# Substitutions in a minibinder against a bifunctional nuclease family protein

The starting design is a 65-residue, three-helix minibinder modelled against a bifunctional nuclease family protein from Actinomycetota, possibly a single domain of it.

Target sequence: MLTVEVVGIRLELPANQPVLILRHQESARYLPLWIGTSEAAAISIALEGIAAPRPLTHDLLADVIKDLGATLASVSISELTDGVFFALLNFTSHDAISARPSDAVALAIRCGVPIFVNPEVMDAAGMEFSDTDDDSEEDEQEQLEQFRAFLEEINPEDF

Starting design: RFREYLEEFKEAIKEGDREGMREAARNFIAAAKEFIRENGDDNEALREAYRLAELFRLLAELFLR

A model of the two together, with the target as the first chain:
Amino acid sequence: MLTVEVVGIRLELPANQPVLILRHQESARYLPLWIGTSEAAAISIALEGIAAPRPLTHDLLADVIKDLGATLASVSISELTDGVFFALLNFTSHDAISARPSDAVALAIRCGVPIFVNPEVMDAAGMEFSDTDDDSEEDEQEQLEQFRAFLEEINPEDF
Amino acid sequence: RFREYLEEFKEAIKEGDREGMREAARNFIAAAKEFIRENGDDNEALREAYRLAELFRLLAELFLR
């Protein structure tokens, strides 16, 4: 199992689809996971350390696990089958529970536990961030133009 | 600069103040649009503005939907 760090959430243009970025530093690879907007927001809240006046769903889930006497030890992105990623919640004294990767990561951040990726999943869907150096300048300029276009088009009234 | 609006948004979340959340997001968007009109070569500021706009959109989906 590979230990990964959460880089963060990116919105993939033009559809603004959220992408969770998990990085394995030792192999210079990252795993992109396309997830839902609500799940991405839950992860971003945990990453930013934002406190709500009442527990949100993933906060409540972490509280329930603790209050029922279970201990989350880690989460793992365990399988990629037919384009679907599967995760496991790994407990110290209970059988693992299947989860969506987005929910597993949201819990892992809140509980302060490691996130693992199966090497086979990383081999199948991982990307190398050092192999794009020559294309990265053109990709960077194209990305910056997309950033400007996005910022010019958003409407304050939509909030 | 732009992060000030994020801190206002975070305080509004903590207090459950939905109108405060909207105001912080609107103020950030207005400031970001003004920055783009000034046509600076500050690519780092552009990346920062974009990342904060991403974050505001995600948080608005969760709290202001």
């Amino acid at each position: 199992m590979l230990t990964v760090e959460v880089v963060g959430i990116r919105l993939e243009l033009p559809a603004n689809q959220p992408v969770l970025i998990l990085r394995h530093q030792e192999s210079a690879r990252y795993l992109p996971l396309w997830i839902g907007t609500s799940e991405a927001a839950a992860i971003s809240i945990a990453l930013e350390g934002i406190a709500a006046p009442r527990p949100l769903t993933h906060d409540l889930l972490a509280d329930v696990i603790k209050d029922l006497g279970a201990t989350l030890a880690s989460v793992s992105i365990s399988e990629l089958t037919d384009g679907v990623f599967f995760a496991l919640l790994n407990f110290t004294s209970h059988d693992a529970i299947s989860a969506r990767p987005s929910d597993a990561v949201a819990l892992a951040i809140r509980c302060g536990v490691p996130i693992f990726v199966n090497p086979e999943v990383m081999d199948a869907a991982g990307m190398e961030f050092s192999d794009t150096d020559d294309d990265s300048e053109e990709d960077e300029q194209e990305q910056l133009e997309q950033f400007r276009a996005f910022l010019e088009e958003i409407n304050p009234e939509d909030f | 600069r732009f992060r000030e609006y994020l801190e206002e948004f975070k305080e509004a979340i903590k207090e459950g103040d939905r109108e405060g959340m909207r105001e912080a997001a609107r103020n950030f968007i207005a400031a970001a649009k003004e920055f783009i009109r000034e046509n600076g070569d500050d690519n780092e500021a552009l990346r920062e503005a974009y990342r904060l706009a991403e974050l505001f959109r995600l948080l608005a989906e969760l709290f202001l939907r």

Binder helix 3 supplies most of the interface, lying against the target's I9–L11 strand, its helical stretch from T37 to E48, and its C-terminal region around L144, F147 and F150. Helix 2 holds the far end of the target chain at I154, P156 and F159, while helix 1 meets the target loop carrying I50 and A52.

All structures and binding outcomes here come from computational prediction, not from measurement. Each variant is built on the running best and compared with it. Residues belong to the binder unless identified as the target's.

## 1. L55V

L55, in helix 3, rests against target E48. With valine there, the variant ranks lower than the starting design, which remains the running best. No reliable bound arrangement emerges. Valine is shorter and less favorable in a helix, and either property could account for the loss.

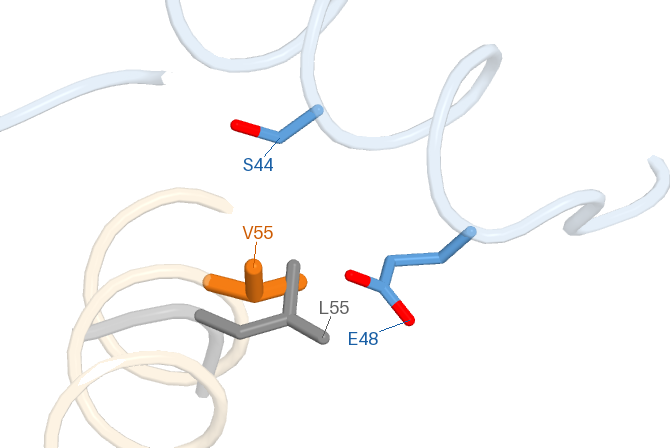
L55V beside target S44 and E48, with the old side chain in gray, the new one in orange and target residues in blue. Each close-up shows one of several predicted models, with close polar atoms joined by dashes; the text goes by what most predictions agree on, which may be fewer bonds.

## 2. A30V

A30, in helix 2, has no consistent contact with the target. Valine is predicted to improve binding, and A30V is carried forward. V30 reaches target P156, probably giving the proline ring more nonpolar surface to lie against. Elsewhere, R3 forms a salt bridge with target E48, and R26 and F56 meet target F159, although some packing against target I45 and L151 is lost.

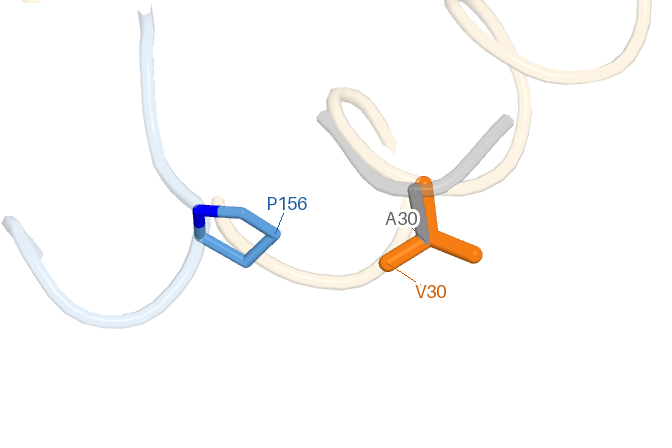
A30V shown with target P156.

## 3. R3I

In the running best, R3 of helix 1 pairs with target E48. The isoleucine variant is predicted to bind far worse and is dropped. It cannot be placed confidently on the target, plausibly because a nonpolar side chain offers nothing to the glutamate's negative charge.

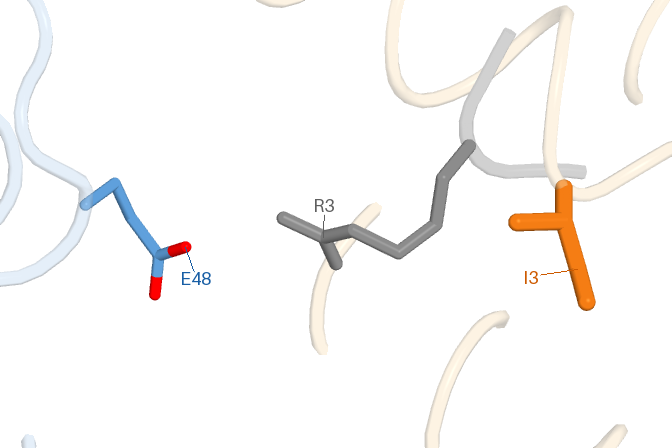
R3I shown with target E48.

## 4. L6N

L6, also in helix 1, only grazes target E48. Asparagine is predicted to be severely damaging, and the binding mode becomes uncertain. So slight a contact does not explain the result. Leucine may instead support the binder's own helical packing, a role that suits polar asparagine poorly.

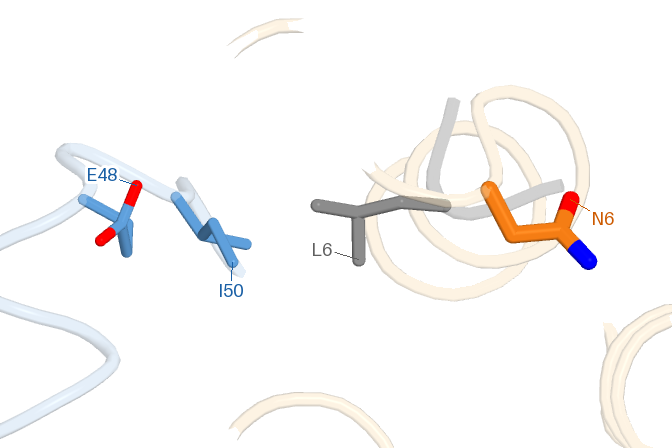
L6N near target E48 and I50.

## 5. K10T

K10, in helix 1, lies against target I50. Threonine ranks lower and is not kept. T10 still touches target I50, and L59 and F63 even regain target I45, so the contacts give no clear explanation. The β-branched threonine may simply suit the helix less well than lysine.

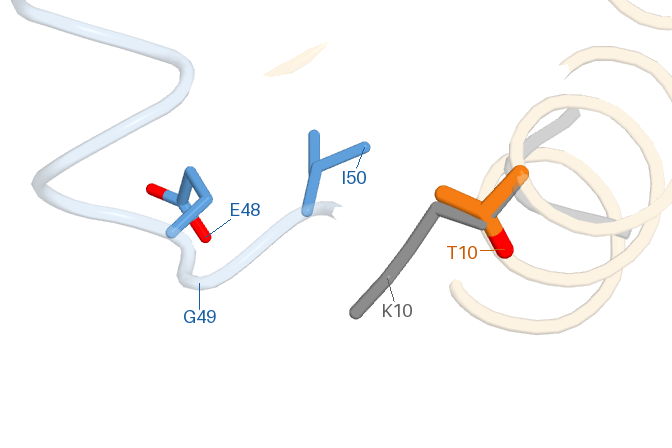
K10T beside target E48, G49 and I50.

## 6. R65K

R65, the binder's last residue, has no stable partner on the target in the running best. Lysine is predicted to be tolerated, with about the same rank, and R65 stays. K65 likewise makes no lasting contact, as might be expected of an exchange that preserves charge at the periphery.

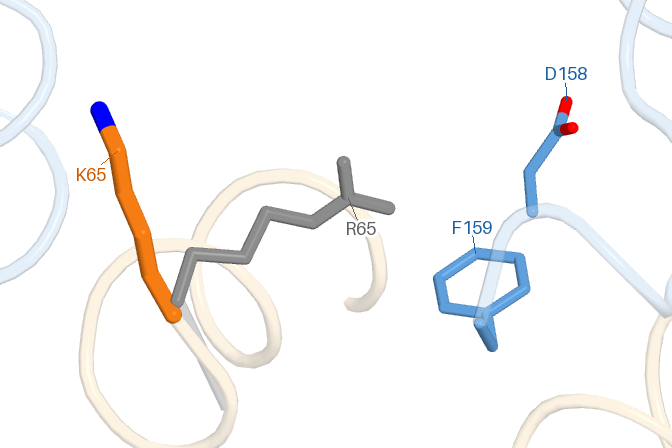
R65K shown with target D158 and F159.

## 7. R65M

The same terminal arginine, without a steady target contact, now becomes methionine. This variant ranks far lower and yields no dependable complex. Direct contacts do not explain the drop. Since lysine is tolerated, positive charge may matter here, perhaps through longer-range attraction to the acidic target.

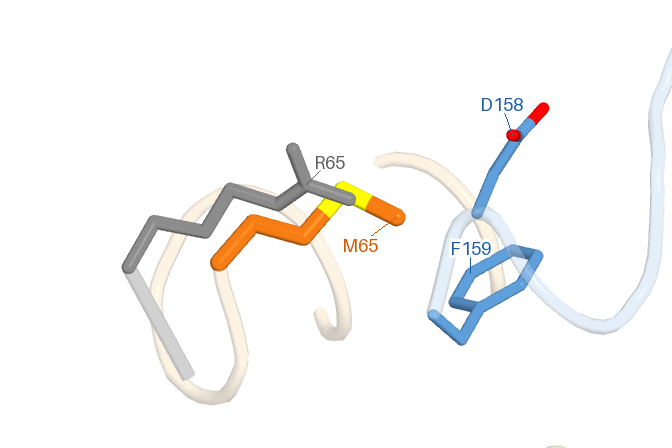
R65M overlaid on the earlier design's pose, with target D158 and F159.

## 8. Y50L+F63I

In helix 3, Y50 hydrogen-bonds to the backbone of target L11 and contacts target L13, F147 and F150, while F63 lies against target A52 and L56. Together the substitutions are predicted to impair binding severely, and neither is kept. The model settles on no clear placement. Removing both aromatic rings may loosen separate patches at once, but their individual effects are unresolved.

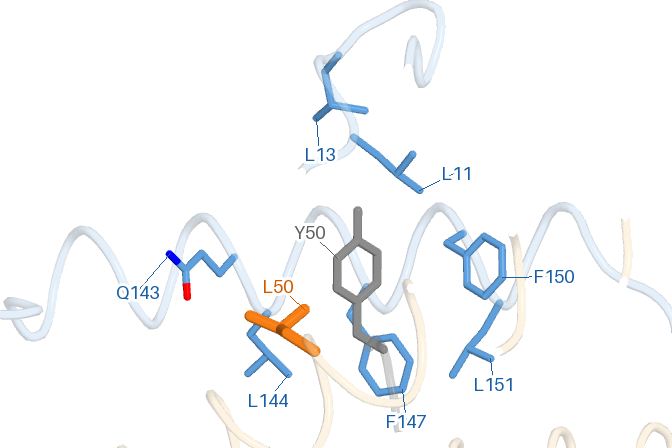
Y50L among target residues including L11, L13, F147 and F150.

## 9. E61Y

E61, near the end of helix 3, touches target T37. The tyrosine variant ranks higher, so E61Y joins A30V in the running best. Y61 keeps the contact with target T37 and extends to target S38. Its broad ring probably covers these small, uncharged residues better, and removing a negative charge may also help against an acidic target.

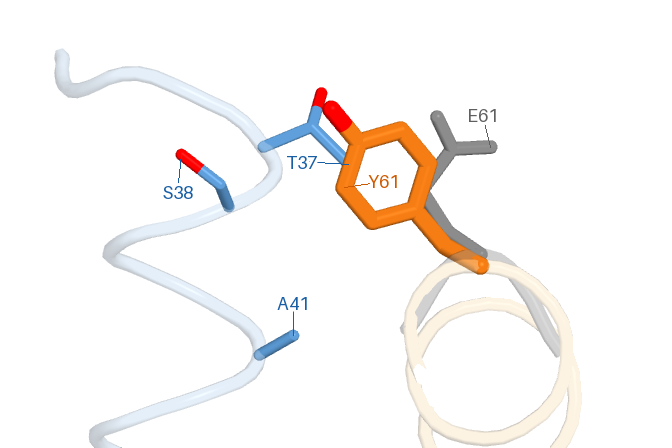
E61Y beside target T37, S38 and A41.

## 10. Y50S+L62A

Y50 links the target's L11 backbone with its F147 and F150, and L62, further along helix 3, contacts target A41, I45 and L56. Shrinking both leaves the rank about the same, and the running best is unchanged.

S50 retains only target F147, and A62 just brushes target A41 and I45. Meanwhile K10 pairs with target E48, and I13 and K14 reach target I50, which may compensate. The tyrosine and its hydrogen bond thus appear dispensable in this setting. The drop with Y50L+F63I could stem from F63I, from leucine specifically at position 50, or from the combination.

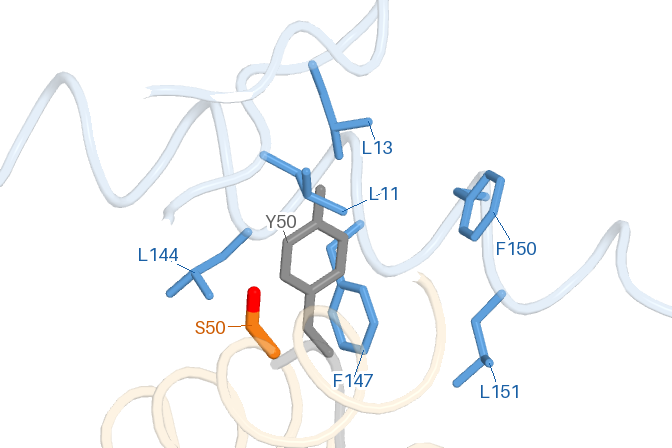
Y50S with target residues including L11, L13, F147 and F150.

## 11. K14R+R57L

K14, in helix 1, makes glancing contact with target P53. R57, in helix 3, hydrogen-bonds to target N16 and lies along target F150 and F159. The variant is predicted to bind worse and is set aside. R14 reaches target I50, while L57 contacts target L11 and F150 but cannot form the hydrogen bond. Losing arginine's charged tip near the acidic target tail is a plausible cause, though K14R may contribute.

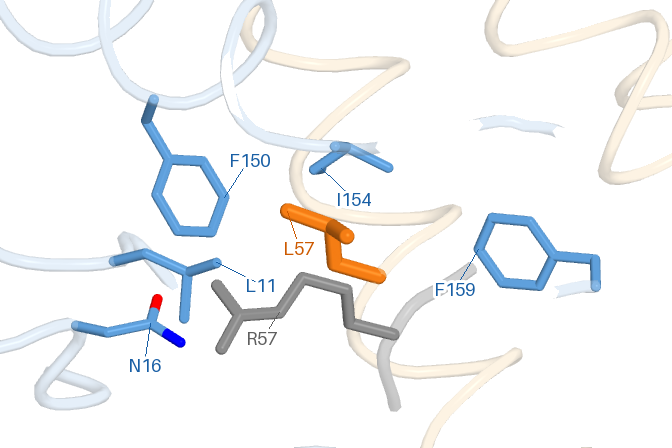
R57L amid target L11, N16, F150, I154 and F159.

## 12. R57I+L58N

R57, the partner of target N16, changes together with L58, which sits against target I9, A40 and A41. The pair ranks far worse, and no trustworthy pose is found. Asparagine would bring an amide into a nonpolar patch, while isoleucine would forfeit the hydrogen bond. Either or both could be responsible.

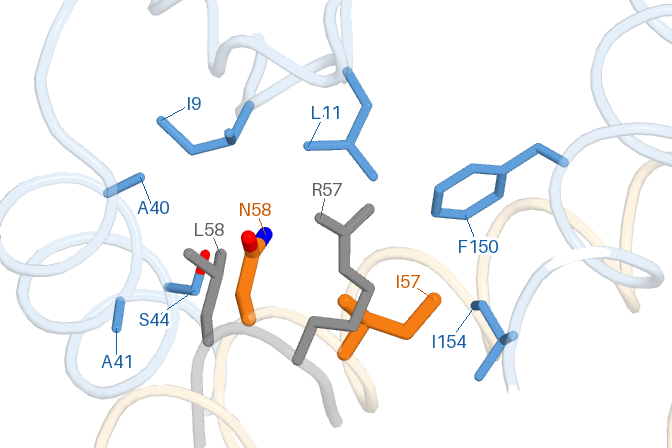
R57I+L58N with target residues including I9, L11, A40, A41 and F150.

## 13. E54W+F56A

In the middle of helix 3, E54 contacts target R10 and L11 and hydrogen-bonds to the latter's backbone, while F56 touches target F159. The combination is predicted to be highly damaging and leaves the complex poorly defined. Tryptophan may crowd the target strand, and alanine may remove support for the target's terminal ring, but the effects cannot be separated.

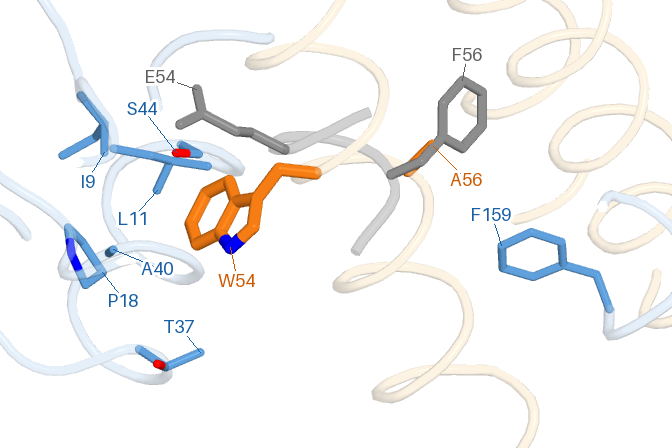
E54W+F56A with target residues including I9, L11 and F159.

## 14. E54I

E54 now changes alone, at its hydrogen-bonded site on target L11. Isoleucine ranks about level with the running best and is not adopted. I54 lies against target I9, R10, L11 and F150. R51 leaves the like-charged target R10 for a salt bridge with target E48, and A49 and A53 meet target L151 and F150, respectively. These gains may offset the missing hydrogen bond.

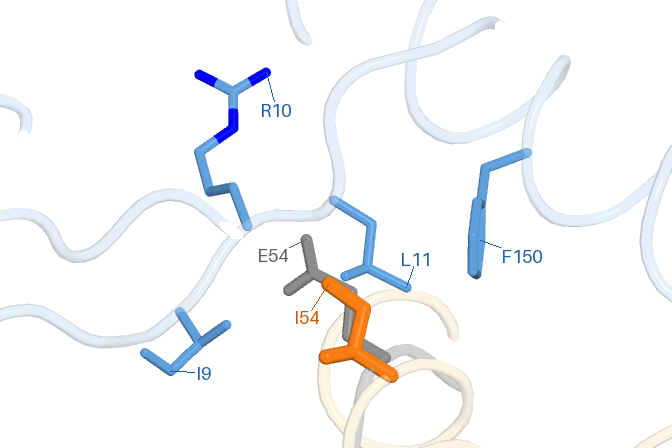
E54I beside target I9, R10, L11 and F150.

## 15. I29M+L46I

I29, in helix 2, nestles against target I154, P156 and F159, and L46, in helix 3, against target L144, F147 and R148. The variant is predicted to bind much worse, with no convincing placement on the target. Both replacements remain hydrophobic, which suggests that side-chain shape matters at one or both sites.

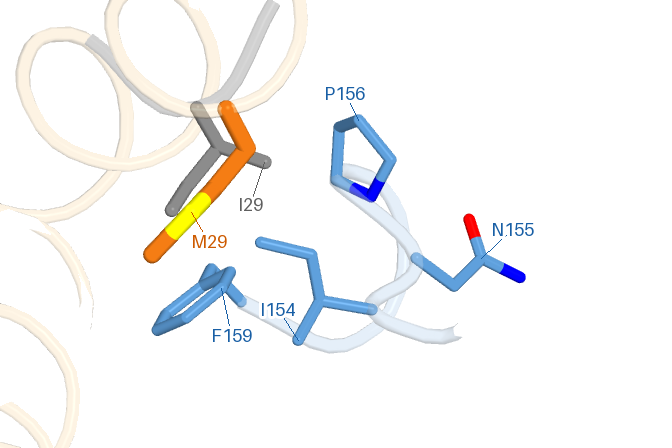
I29M beside target I154, N155, P156 and F159.

## 16. G40S+L55E

The backbone of G40, in the loop before helix 3, hydrogen-bonds to target R148, and L55 rests on target E48. This pair ranks far lower, and its bound geometry is unresolved. E55 would put a negative charge beside target E48, while serine could restrict the loop. A preference for leucine at position 55 would also fit L55V, but G40S is not tested alone.

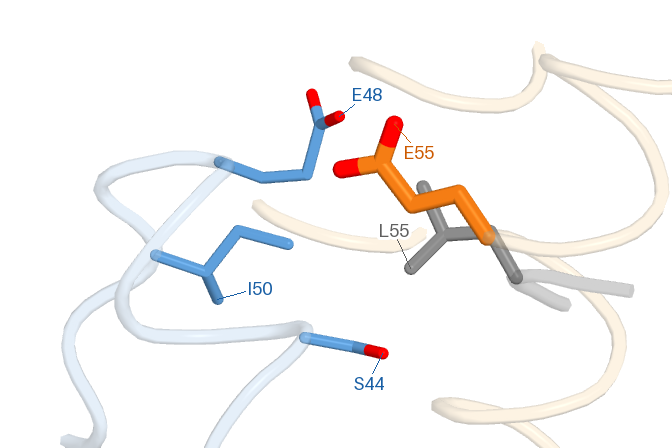
L55E overlaid on the earlier design's pose, with target S44, E48 and I50.

## 17. R26F

R26, in helix 2, contacts target P156 and F159 and hydrogen-bonds to the latter's backbone. Phenylalanine is predicted to impair binding, so arginine stays. F26 keeps only the contact with target P156. The end of the target chain probably favors a positively charged hydrogen-bond donor over a purely nonpolar ring.

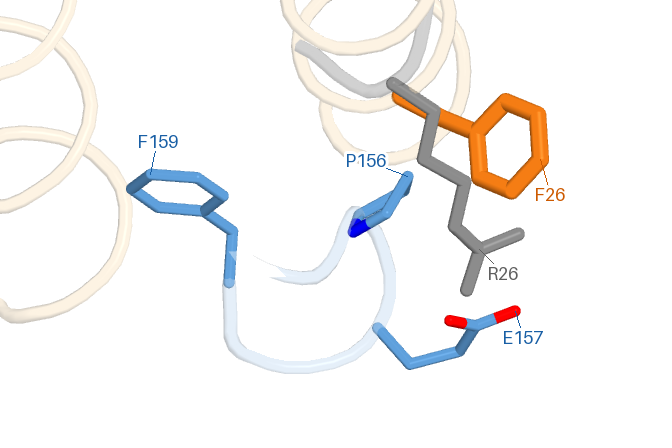
R26F near target P156, E157 and F159.

## 18. K14Q+E54T

K14 lightly touches target P53, while E54 lies against target R10 and bonds to the backbone of target L11. The variant ranks higher and becomes the running best.

Q14 hydrogen-bonds to the backbone of target A51, and T54 rests against target L11. K33 gains a hydrogen bond to the backbone of target L151, which A49 also contacts, and R51 again exchanges target R10 for target E48. That exchange accompanies E54I without a net gain, so the new hydrogen bonds may make the difference, although neither substitution can be credited alone.

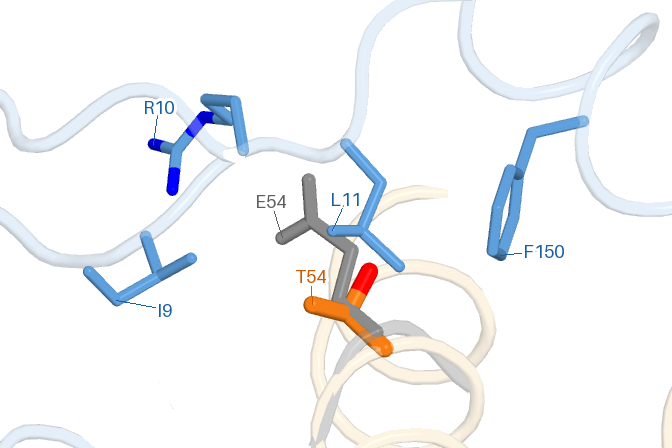
E54T beside target I9, R10, L11 and F150.

## The final design and what the predictions favor

The overall best design carries K14Q+A30V+E54T+E61Y. It ranks far higher than the starting design, and its interface is predicted with confidence.

Final design: RFREYLEEFKEAIQEGDREGMREAARNFIVAAKEFIRENGDDNEALREAYRLATLFRLLAYLFLR

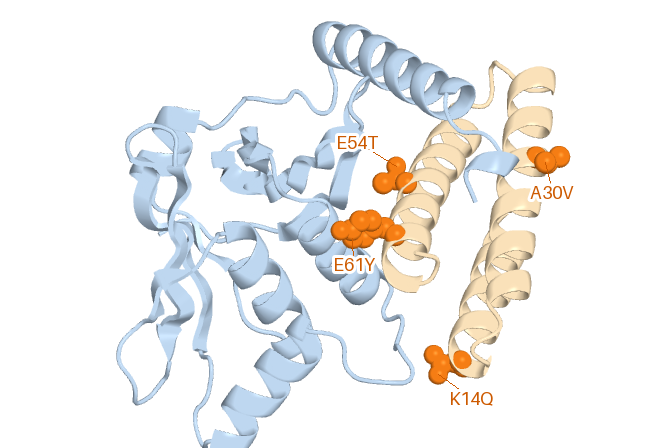
The final complex, with the target in pale blue, the binder in pale orange and side chains that differ from the start as orange spheres.

The predictions favor a largely nonpolar helix 3 face. L46 meets target L144 and F147, L58 covers target I9, A40 and A41, and L59, L62 and F63 surround target I45. Leucine is preferred at position 55, and tyrosine over glutamate at 61. Position 54 accepts a compact isoleucine or, alongside Q14, threonine, while 50 and 62 tolerate smaller residues together. Around target P156 and F159, the favored design uses hydrophobic I29, V30 and F56.

Long polar side chains complete the modelled interface. Q14, R26 and K33 hydrogen-bond to the target backbone, and arginines answer its acidic groups: R47 with target E140, R51 with target E48, and R57 with target E153 and D158. The predictions also favor keeping R3, L6, K10 and a positive residue at 65, even where direct contact is slight or absent.

They disfavor nonpolar replacements for the arginines at 3, 26 and 65, asparagine at 6, threonine at 10 and valine at 55. Paired substitutions, with less certain attribution, also argue against an acid at 55, a bulky ring at 54, a polar residue at 58, an aliphatic residue at 57, and reshaping I29, L46, F56 or F63.